Designing a nanobody against Se29

The target is Se29 from Alphabaculovirus, or possibly one domain of it: MNDVVEALTLAQIFTSLRLYHRAISCYNLAVHFFNLLKAHKQLDGSIIKMIDEKILKCVKKCQKLKNTIFINQSTKHYNQSTKQIFTLL

The starting binder is a 125-residue nanobody: QVQLVESGGGSVQAGGSLRLSCAASGSSSSMYMNGWFRQAPGKEREGVAALTRSKGTTYYADSVKGRFTVSLDNAKNTVYLQMNSLKPEDTALYYCAAFAANRGATHFFGFEDYWGQGTQVTVSA

In silico complex, binder last:
């Protein structure tokens, strides 16, 4: 239980620090621990559904972070290309 | 419940230093992490530094790495942010935060966050 809470807390803190790759790694780790919990515990259906909903939220957060990385890389590349054009002119 | 009170803010010239303090009082179930955050006018709040209580591991935003140091004095229950080589871009309202694990059976996947009111840091050119 502490492993999931720790991974989720770190993911949120890394996101706030703009350390997006580390945040993604922590969300993936949280998903791993959620899956271990489902695999190694006899849980009723309502708890399994709650875990599945939390897994989905982690996956969605990972997708958002990957989009943010992609946008930041695209913006950086555009700005460098614009600067190079002006320098050559 | 945990109450956080920041202090140590003020005005300095670029290149100067400030030390922020975050004194914690009250009780909590299990405080796991402390963090410093900042918000400049018209901008989103951003994380500055964080510290885990279990291992004392520290994390920093790239923009402050090498200039800022977060630390904890357990005896005083106080978290510090030492800010060196300050830049005008560091001007913001600085908040401390504490993160505690929720230990209830139905809430073991969640945590509670506590926030101070903030202390102003102004860095002039």
């Amino acid at each position: 239980m502490n492993d999931v809470v720790e991974a989720l807390t770190l993911a949120q803190i890394f996101t706030s620090l703009r350390l997006y790759h580390r945040a993604i790694s922590c969300y993936n780790l949280a998903v791993h621990f959620f899956n271990l919990l489902k695999a190694h515990k006899q849980l009723d259906g309502s708890i399994i559904k709650m875990i599945d909903e939390k897994i989905l939220k982690c996956v969605k957060k990972c997708q958002k972070l990957k989009n943010t990385i992609f946008i930041n890389q695209s913006t950086k590349h555009y700005n460098q290309s614009t600067k190079q054009i002006f320098t050559l002119l | 419940q945990v109450q956080l009170v920041e202090s140590g803010g003020g005005s300095v010239q670029a290149g100067g230093s400030l030390r922020l303090s975050c004194a914690a009082s009250g009780s909590s179930s299990s405080m796991y992490m402390n963090g410093w955050f900042r918000q400049a006018p018209g901008k989103e709040r951003e994380g500055v530094a964080a510290l885990t209580r279990s291992k004392g591991t520290t994390y920093y935003a790239d923009s402050v790495k090498g200039r800022f140091t977060v630390s904890l004095d357990n005896a005083k229950n106080t978290v510090y942010l030492q800010m060196n080589s300050l830049k005008p871009e560091d001007t913001a309202l600085y908040y401390c935060a504490a993160f505690a694990a929720n230990r209830g059976a139905t809430h073991f996947f969640g945590f509670e966050d506590y926030w101070g009111q903030g202390t102003q840091v102004t860095v002039s050119a």

The site is mostly helical. The binder's CDR loops cover a stretch of the target from E6 to F14 and a patch formed by F34, L37, I51 and K54, while its framework meets target S16 and R18. Residues are numbered sequentially along each chain, with no antibody numbering scheme. Every structure and binding outcome here is computed, with nothing measured.

Each mutant is compared with the parent, the best design so far. Mutations are always in the nanobody, and the residues they touch belong to the target.

1. What do G110I and F111T do in CDR3? G110 grazes V5, and F111 packs against Q12. The predicted effect is neutral, so the parent stays. I110 finds no steady contact, while T111 rests on V5, suggesting that the ring at 111 is dispensable.

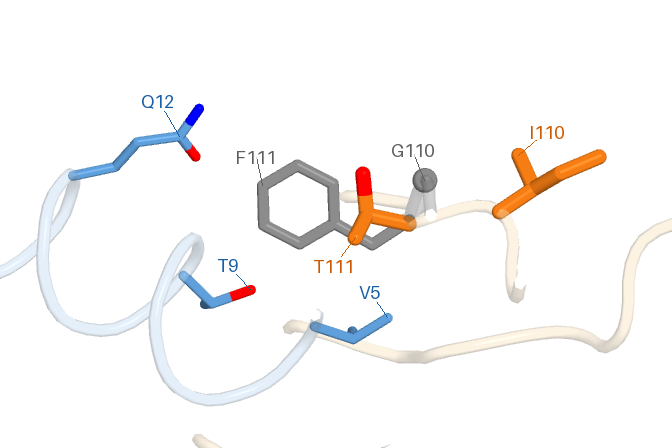
F111T and G110I near target V5, T9 and Q12, with old side chains in gray, new ones in orange and the target in blue. The close-ups each come from a single predicted structure, whose polar contacts are dashed; some don't hold up in repeat predictions, and the text doesn't count them.

2. How about F109V with F111I? F109, also in CDR3, lies against F34, L37, I51 and K54, and F111 against Q12. The mutant comes out level in the prediction and is not kept. V109 shifts to M1 and V5, I111 meets L8 and T9, and binder H107 picks up I47. These new contacts may offset the lost ones.

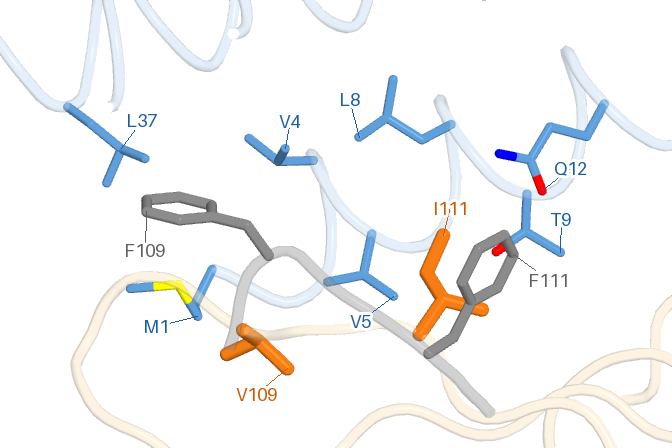
F109V and F111I with target M1, V4, V5, L8, T9, Q12 and L37.

3. What happens with M33I and F108P? M33 in CDR1 packs against L10 and I13, while F108 in CDR3 only brushes M1, V5 and L37. The pair is predicted to boost binding and becomes the parent. I33 adds T9 to the old contacts, and P108 settles on target M50. Both are less flexible than their predecessors, which may steady the loops, though either could be responsible.

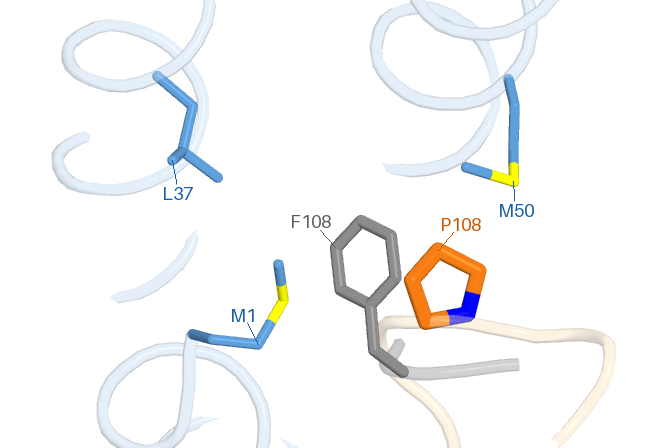
F108P with target M1, L37 and M50.

4. Can the binder take S54V, Y59G, G110P and F111N together? In CDR2, S54 skims E6, and Y59 now lies on F14 and R22. G110 grazes V5, and F111 touches Q12. The mutant comes out far behind in the prediction, with no reliable placement on the target. Losing the ring at 59 and constraining the backbone at 110 are both plausible causes.

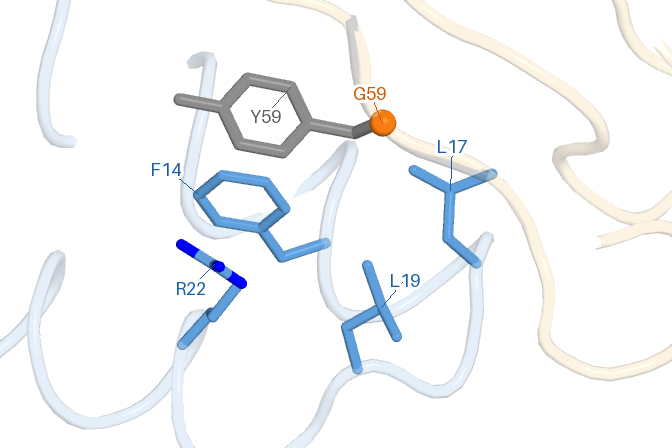
Y59G laid onto the parent's pose, with target F14, L17, L19 and R22.

5. What about S54D with Y59F? Binder S54 is at the edge of E6, and Y59 covers F14 and R22. The predicted effect is negative. F59 keeps both contacts, but D54 puts a negative charge beside E6, and binder F109 loses V4. Repulsion is a likely cause, although the missing tyrosine hydroxyl could also matter.

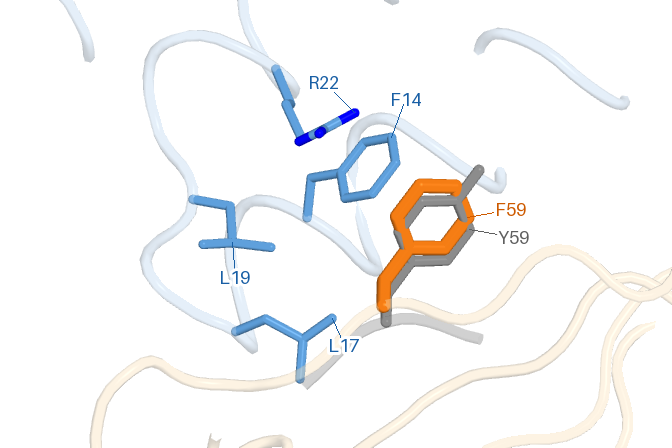
Y59F with target F14, L17, L19 and R22.

6. How do A50G and G110P fare? Binder A50 in CDR2 lightly touches I13 and L17, as G110 does V5. The pair is predicted to diminish binding sharply, and no dependable pose emerges. G110P also featured in mutant 4, so proline may distort CDR3 here, but glycine could equally loosen CDR2.

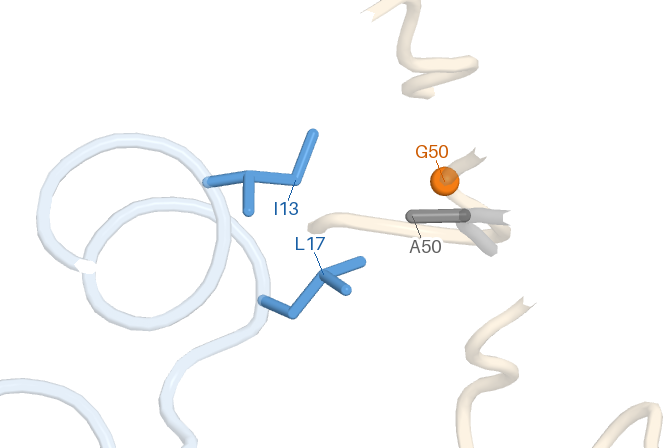
A50G with target I13 and L17.

7. What comes of F109Y and F111L? In this parent, F109 contacts M1, V4, F34, L37, M50, I51 and K54, while F111 contacts Q12. The mutant falls behind in the prediction. Y109 loses V4, L37 and I51, and L111 moves to V5, L8 and T9. Elsewhere, binder F37 gains S16 and Y59 loses R22. The added hydroxyl at 109 may sit poorly in such a greasy patch.

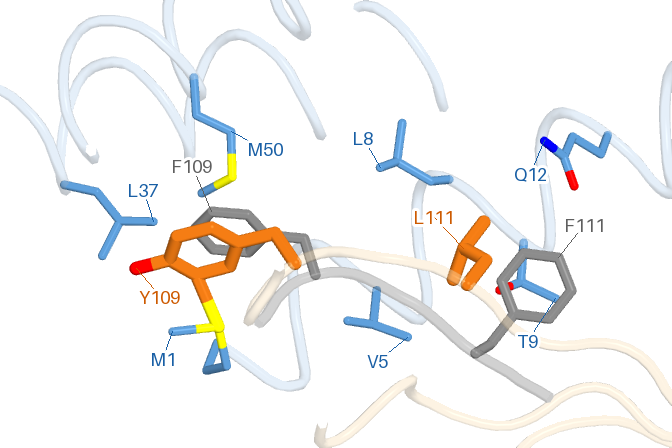
F109Y and F111L with target M1, V5, L8, T9, Q12, L37 and M50.

8. What if CDR2 takes A50S and Y59Q? A50 brushes I13 and L17, and Y59 rests on F14 and R22. The predicted effect is strongly negative, leaving the pose uncertain. Both replacements bring polar groups to a largely hydrophobic face, where they would probably pack poorly.

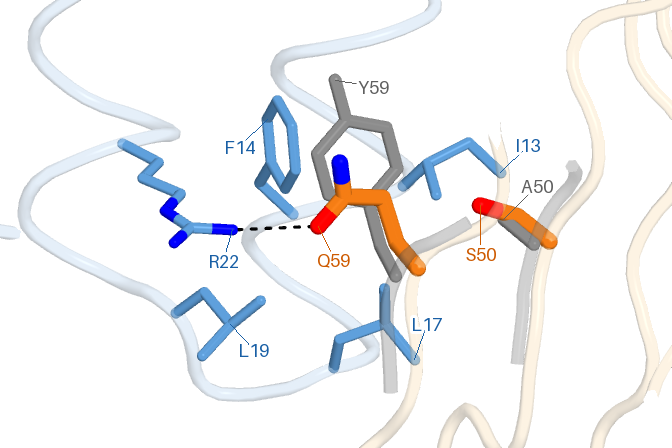
Y59Q and A50S with target I13, F14, L17, L19 and R22.

9. And I33L with Y59N? I33 sits against T9, L10 and I13, and Y59 against F14 and R22. This mutant lands far behind in the prediction, without a trustworthy pose. Every mutant lacking a ring at 59 has done likewise, which points to that ring, though each carried other mutations.

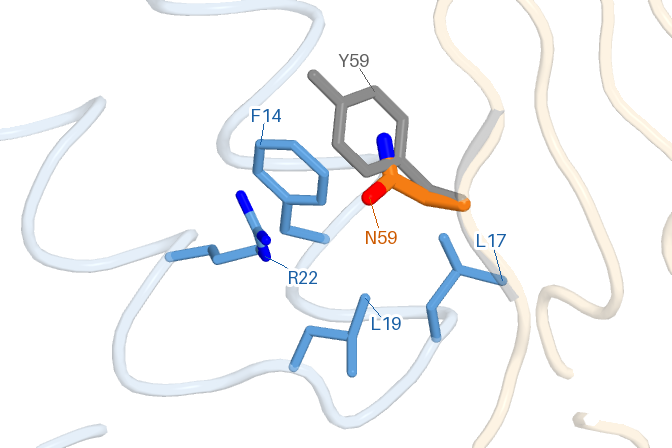
Y59N laid onto the parent's pose, with target F14, L17, L19 and R22.

10. Where do Y32F and G110D lead? Y32 in CDR1 packs against E6 and T9 and hydrogen-bonds to T9, while G110 grazes V5. The mutant comes out ahead in the prediction and is the new parent. F32 gives up the hydrogen bond but adds V5, and D110 forms a salt bridge with K54, although binder F109 loses M50. The wider packing, the charge pair or both could explain the gain.

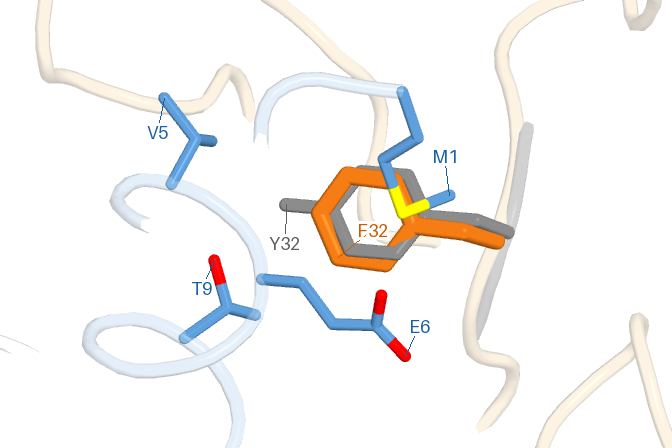
Y32F with target M1, V5, E6 and T9.

11. What is the effect of F32I, I33Y, F99I and P108I? F32 covers V5, E6 and T9, and I33 covers T9, L10 and I13. In CDR3, F99 touches T9 and I13, and P108 touches M50. The set is predicted to diminish binding greatly. I32 and I99 keep only T9, Y33 trades L10 for a hydrogen bond to E6, and I108 adds M1. Binder A50, Y59 and F111 gain contacts too, but these apparently cannot make up for thinner packing around T9.

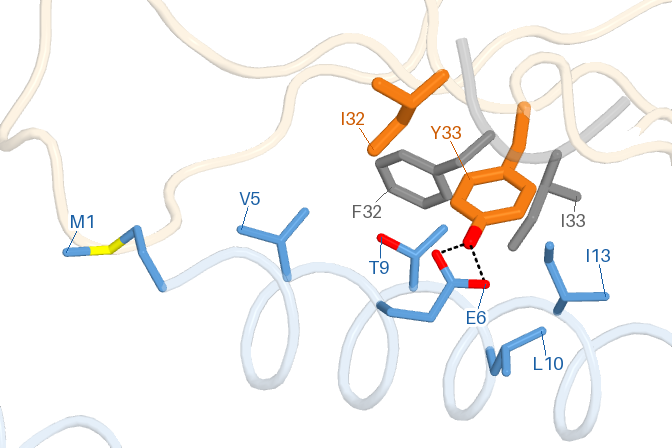
I33Y and F32I with target M1, V5, E6, T9, L10 and I13.

12. How does the binder respond to F32K and A50M? F32 lies across V5, E6 and T9, and A50 just reaches I13 and L17. The predicted effect is heavily negative. K32 only skims E6, while the new methionine packs against L10, I13 and F14. Losing the ring at 32 may outweigh that packing, or methionine may crowd the interface.

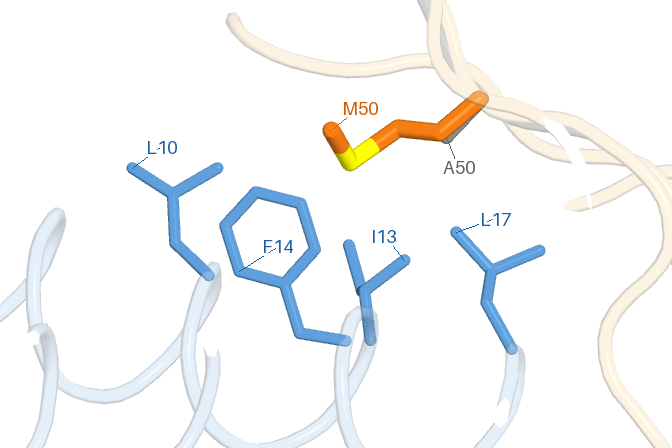
A50M with target L10, I13, F14 and L17.

13. What follows from F111Q and E112T in CDR3? F111 now touches T9 and Q12, and E112 has no steady partner. The predicted effect is positive, and both mutations carry forward. Q111 hydrogen-bonds to Q12, T112 stays clear of the target, and binder F109 regains M50. An amide may suit Q12 better than a ring does, though removing the charge at 112 could also contribute.

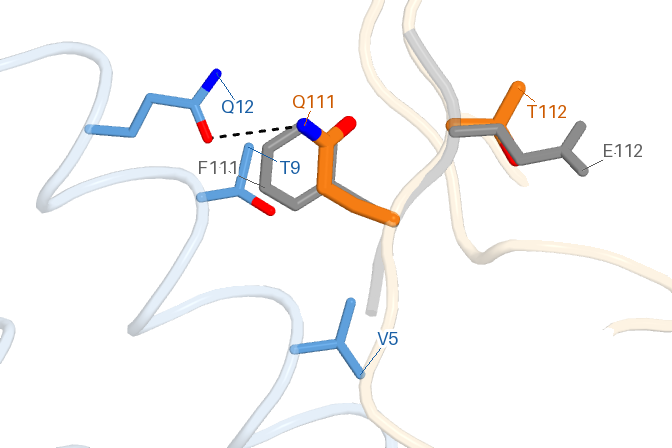
F111Q and E112T with target V5, T9 and Q12.

14. What do S28T, F99Y, A101Y and D113T bring? S28 in CDR1 and D113 in CDR3 make no lasting contact, F99 packs against T9 and I13, and A101 brushes N2 and V5. Together they are predicted to boost binding, giving a new parent. Y99 keeps both partners, Y101 packs against N2 and V5, and neither threonine engages the target. Binder P108 gains M1, while Q111 loses its hydrogen bond. The larger side chain at 101 plausibly fills unused space, but it was not tested alone.

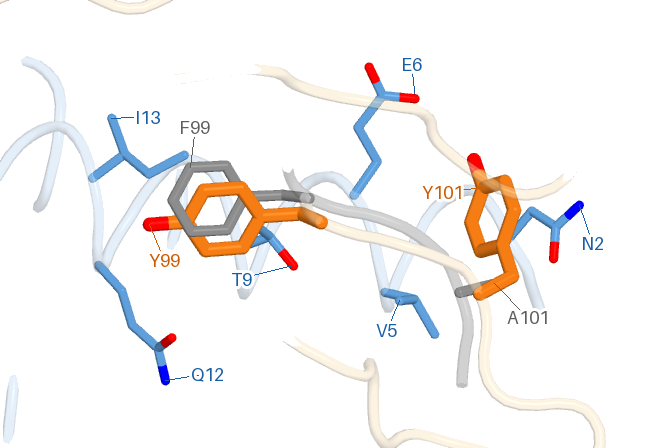
F99Y and A101Y with target N2, V5, E6, T9, Q12 and I13.

15. Do T106S and Q111P change anything? T106 in CDR3 grazes M50, and Q111 is now only loosely in touch with V5, T9 and Q12. The prediction is about even, so the parent stands. S106 still grazes M50, and P111 rests on V5, again suggesting that 111 is a tolerant position.

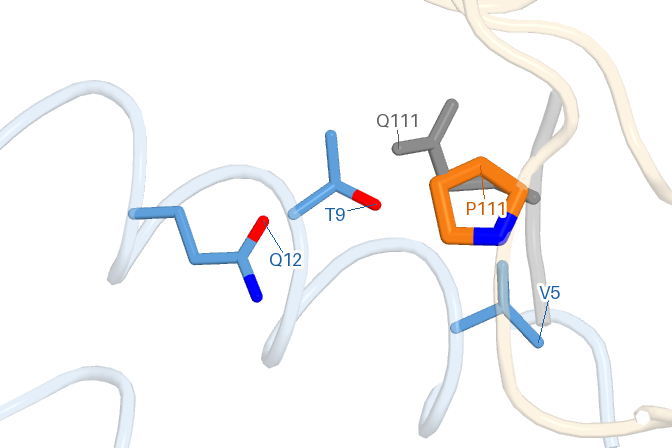
Q111P with target V5, T9 and Q12.

16. What if T106S comes with D110L? T106 skims M50, and D110 pairs with K54. Predicted binding is essentially unchanged, and the parent is retained. S106 has no steady contact, and L110 merely brushes V5. The salt bridge is gone at no evident cost, so it is probably optional.

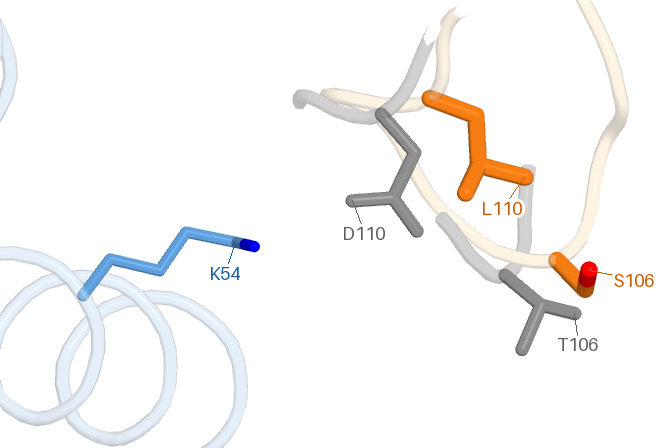
D110L and T106S with target K54.

17. How do Y99K and F109R play out? Y99 packs against T9 and I13, and F109 against M1, F34, L37, M50, I51 and K54. The mutant comes out far behind in the prediction and has no credible pose. Both mutations put positive charge onto mostly nonpolar surfaces, and R109 may also be repelled by K54.

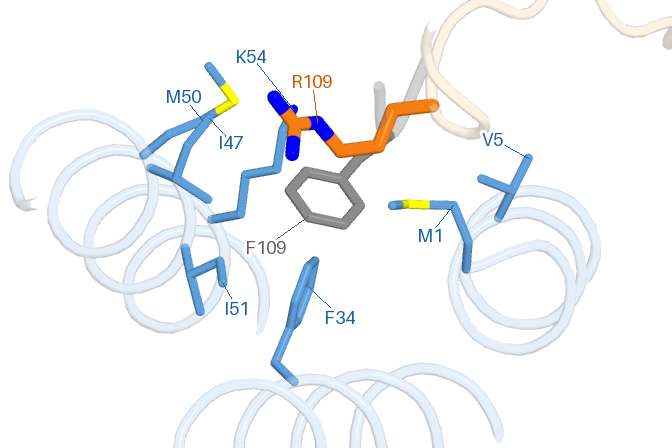
F109R laid onto the parent's pose, with target M1, V5, F34, I47, M50, I51 and K54.

The best design is mutant 14, which carries S28T, Y32F, M33I, F99Y, A101Y, F108P, G110D, F111Q, E112T and D113T. It comes out far ahead of the start in the prediction, with a confidently modelled interface.

Its sequence is: QVQLVESGGGSVQAGGSLRLSCAASGSTSSMFINGWFRQAPGKEREGVAALTRSKGTTYYADSVKGRFTVSLDNAKNTVYLQMNSLKPEDTALYYCAAYAYNRGATHPFDQTTYWGQGTQVTVSA

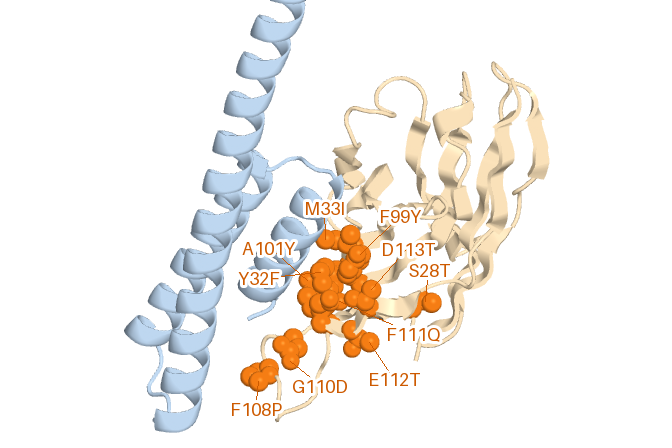
The final complex, with the target in pale blue, the binder in pale orange and side chains that differ from the start as orange spheres.

So what does Se29 want? The predictions favor broad packing along the target helix from N2 to F14, supplied by aromatic rings at binder positions 32, 99 and 101 and isoleucine at 33. Binder Y59 covers target F14 and R22, and G47 makes a backbone hydrogen bond to target S16. On the neighboring patch, they favor P108 against target M1 and M50, and a nonpolar residue at 109. Phenylalanine there reaches F34, L37 and I51, although valine was tolerated in one mutant. Binder positions 110 and 111 allow more variety, and the salt bridge to target K54 appears optional.

The predictions argue against losing the rings at binder positions 32, 59 or 99, polar or charged groups at 109, an acid at 54 beside target E6, proline at 110, and replacing A50. Since every mutant combined several mutations, these preferences are inferred from patterns and remain uncertain for any single position.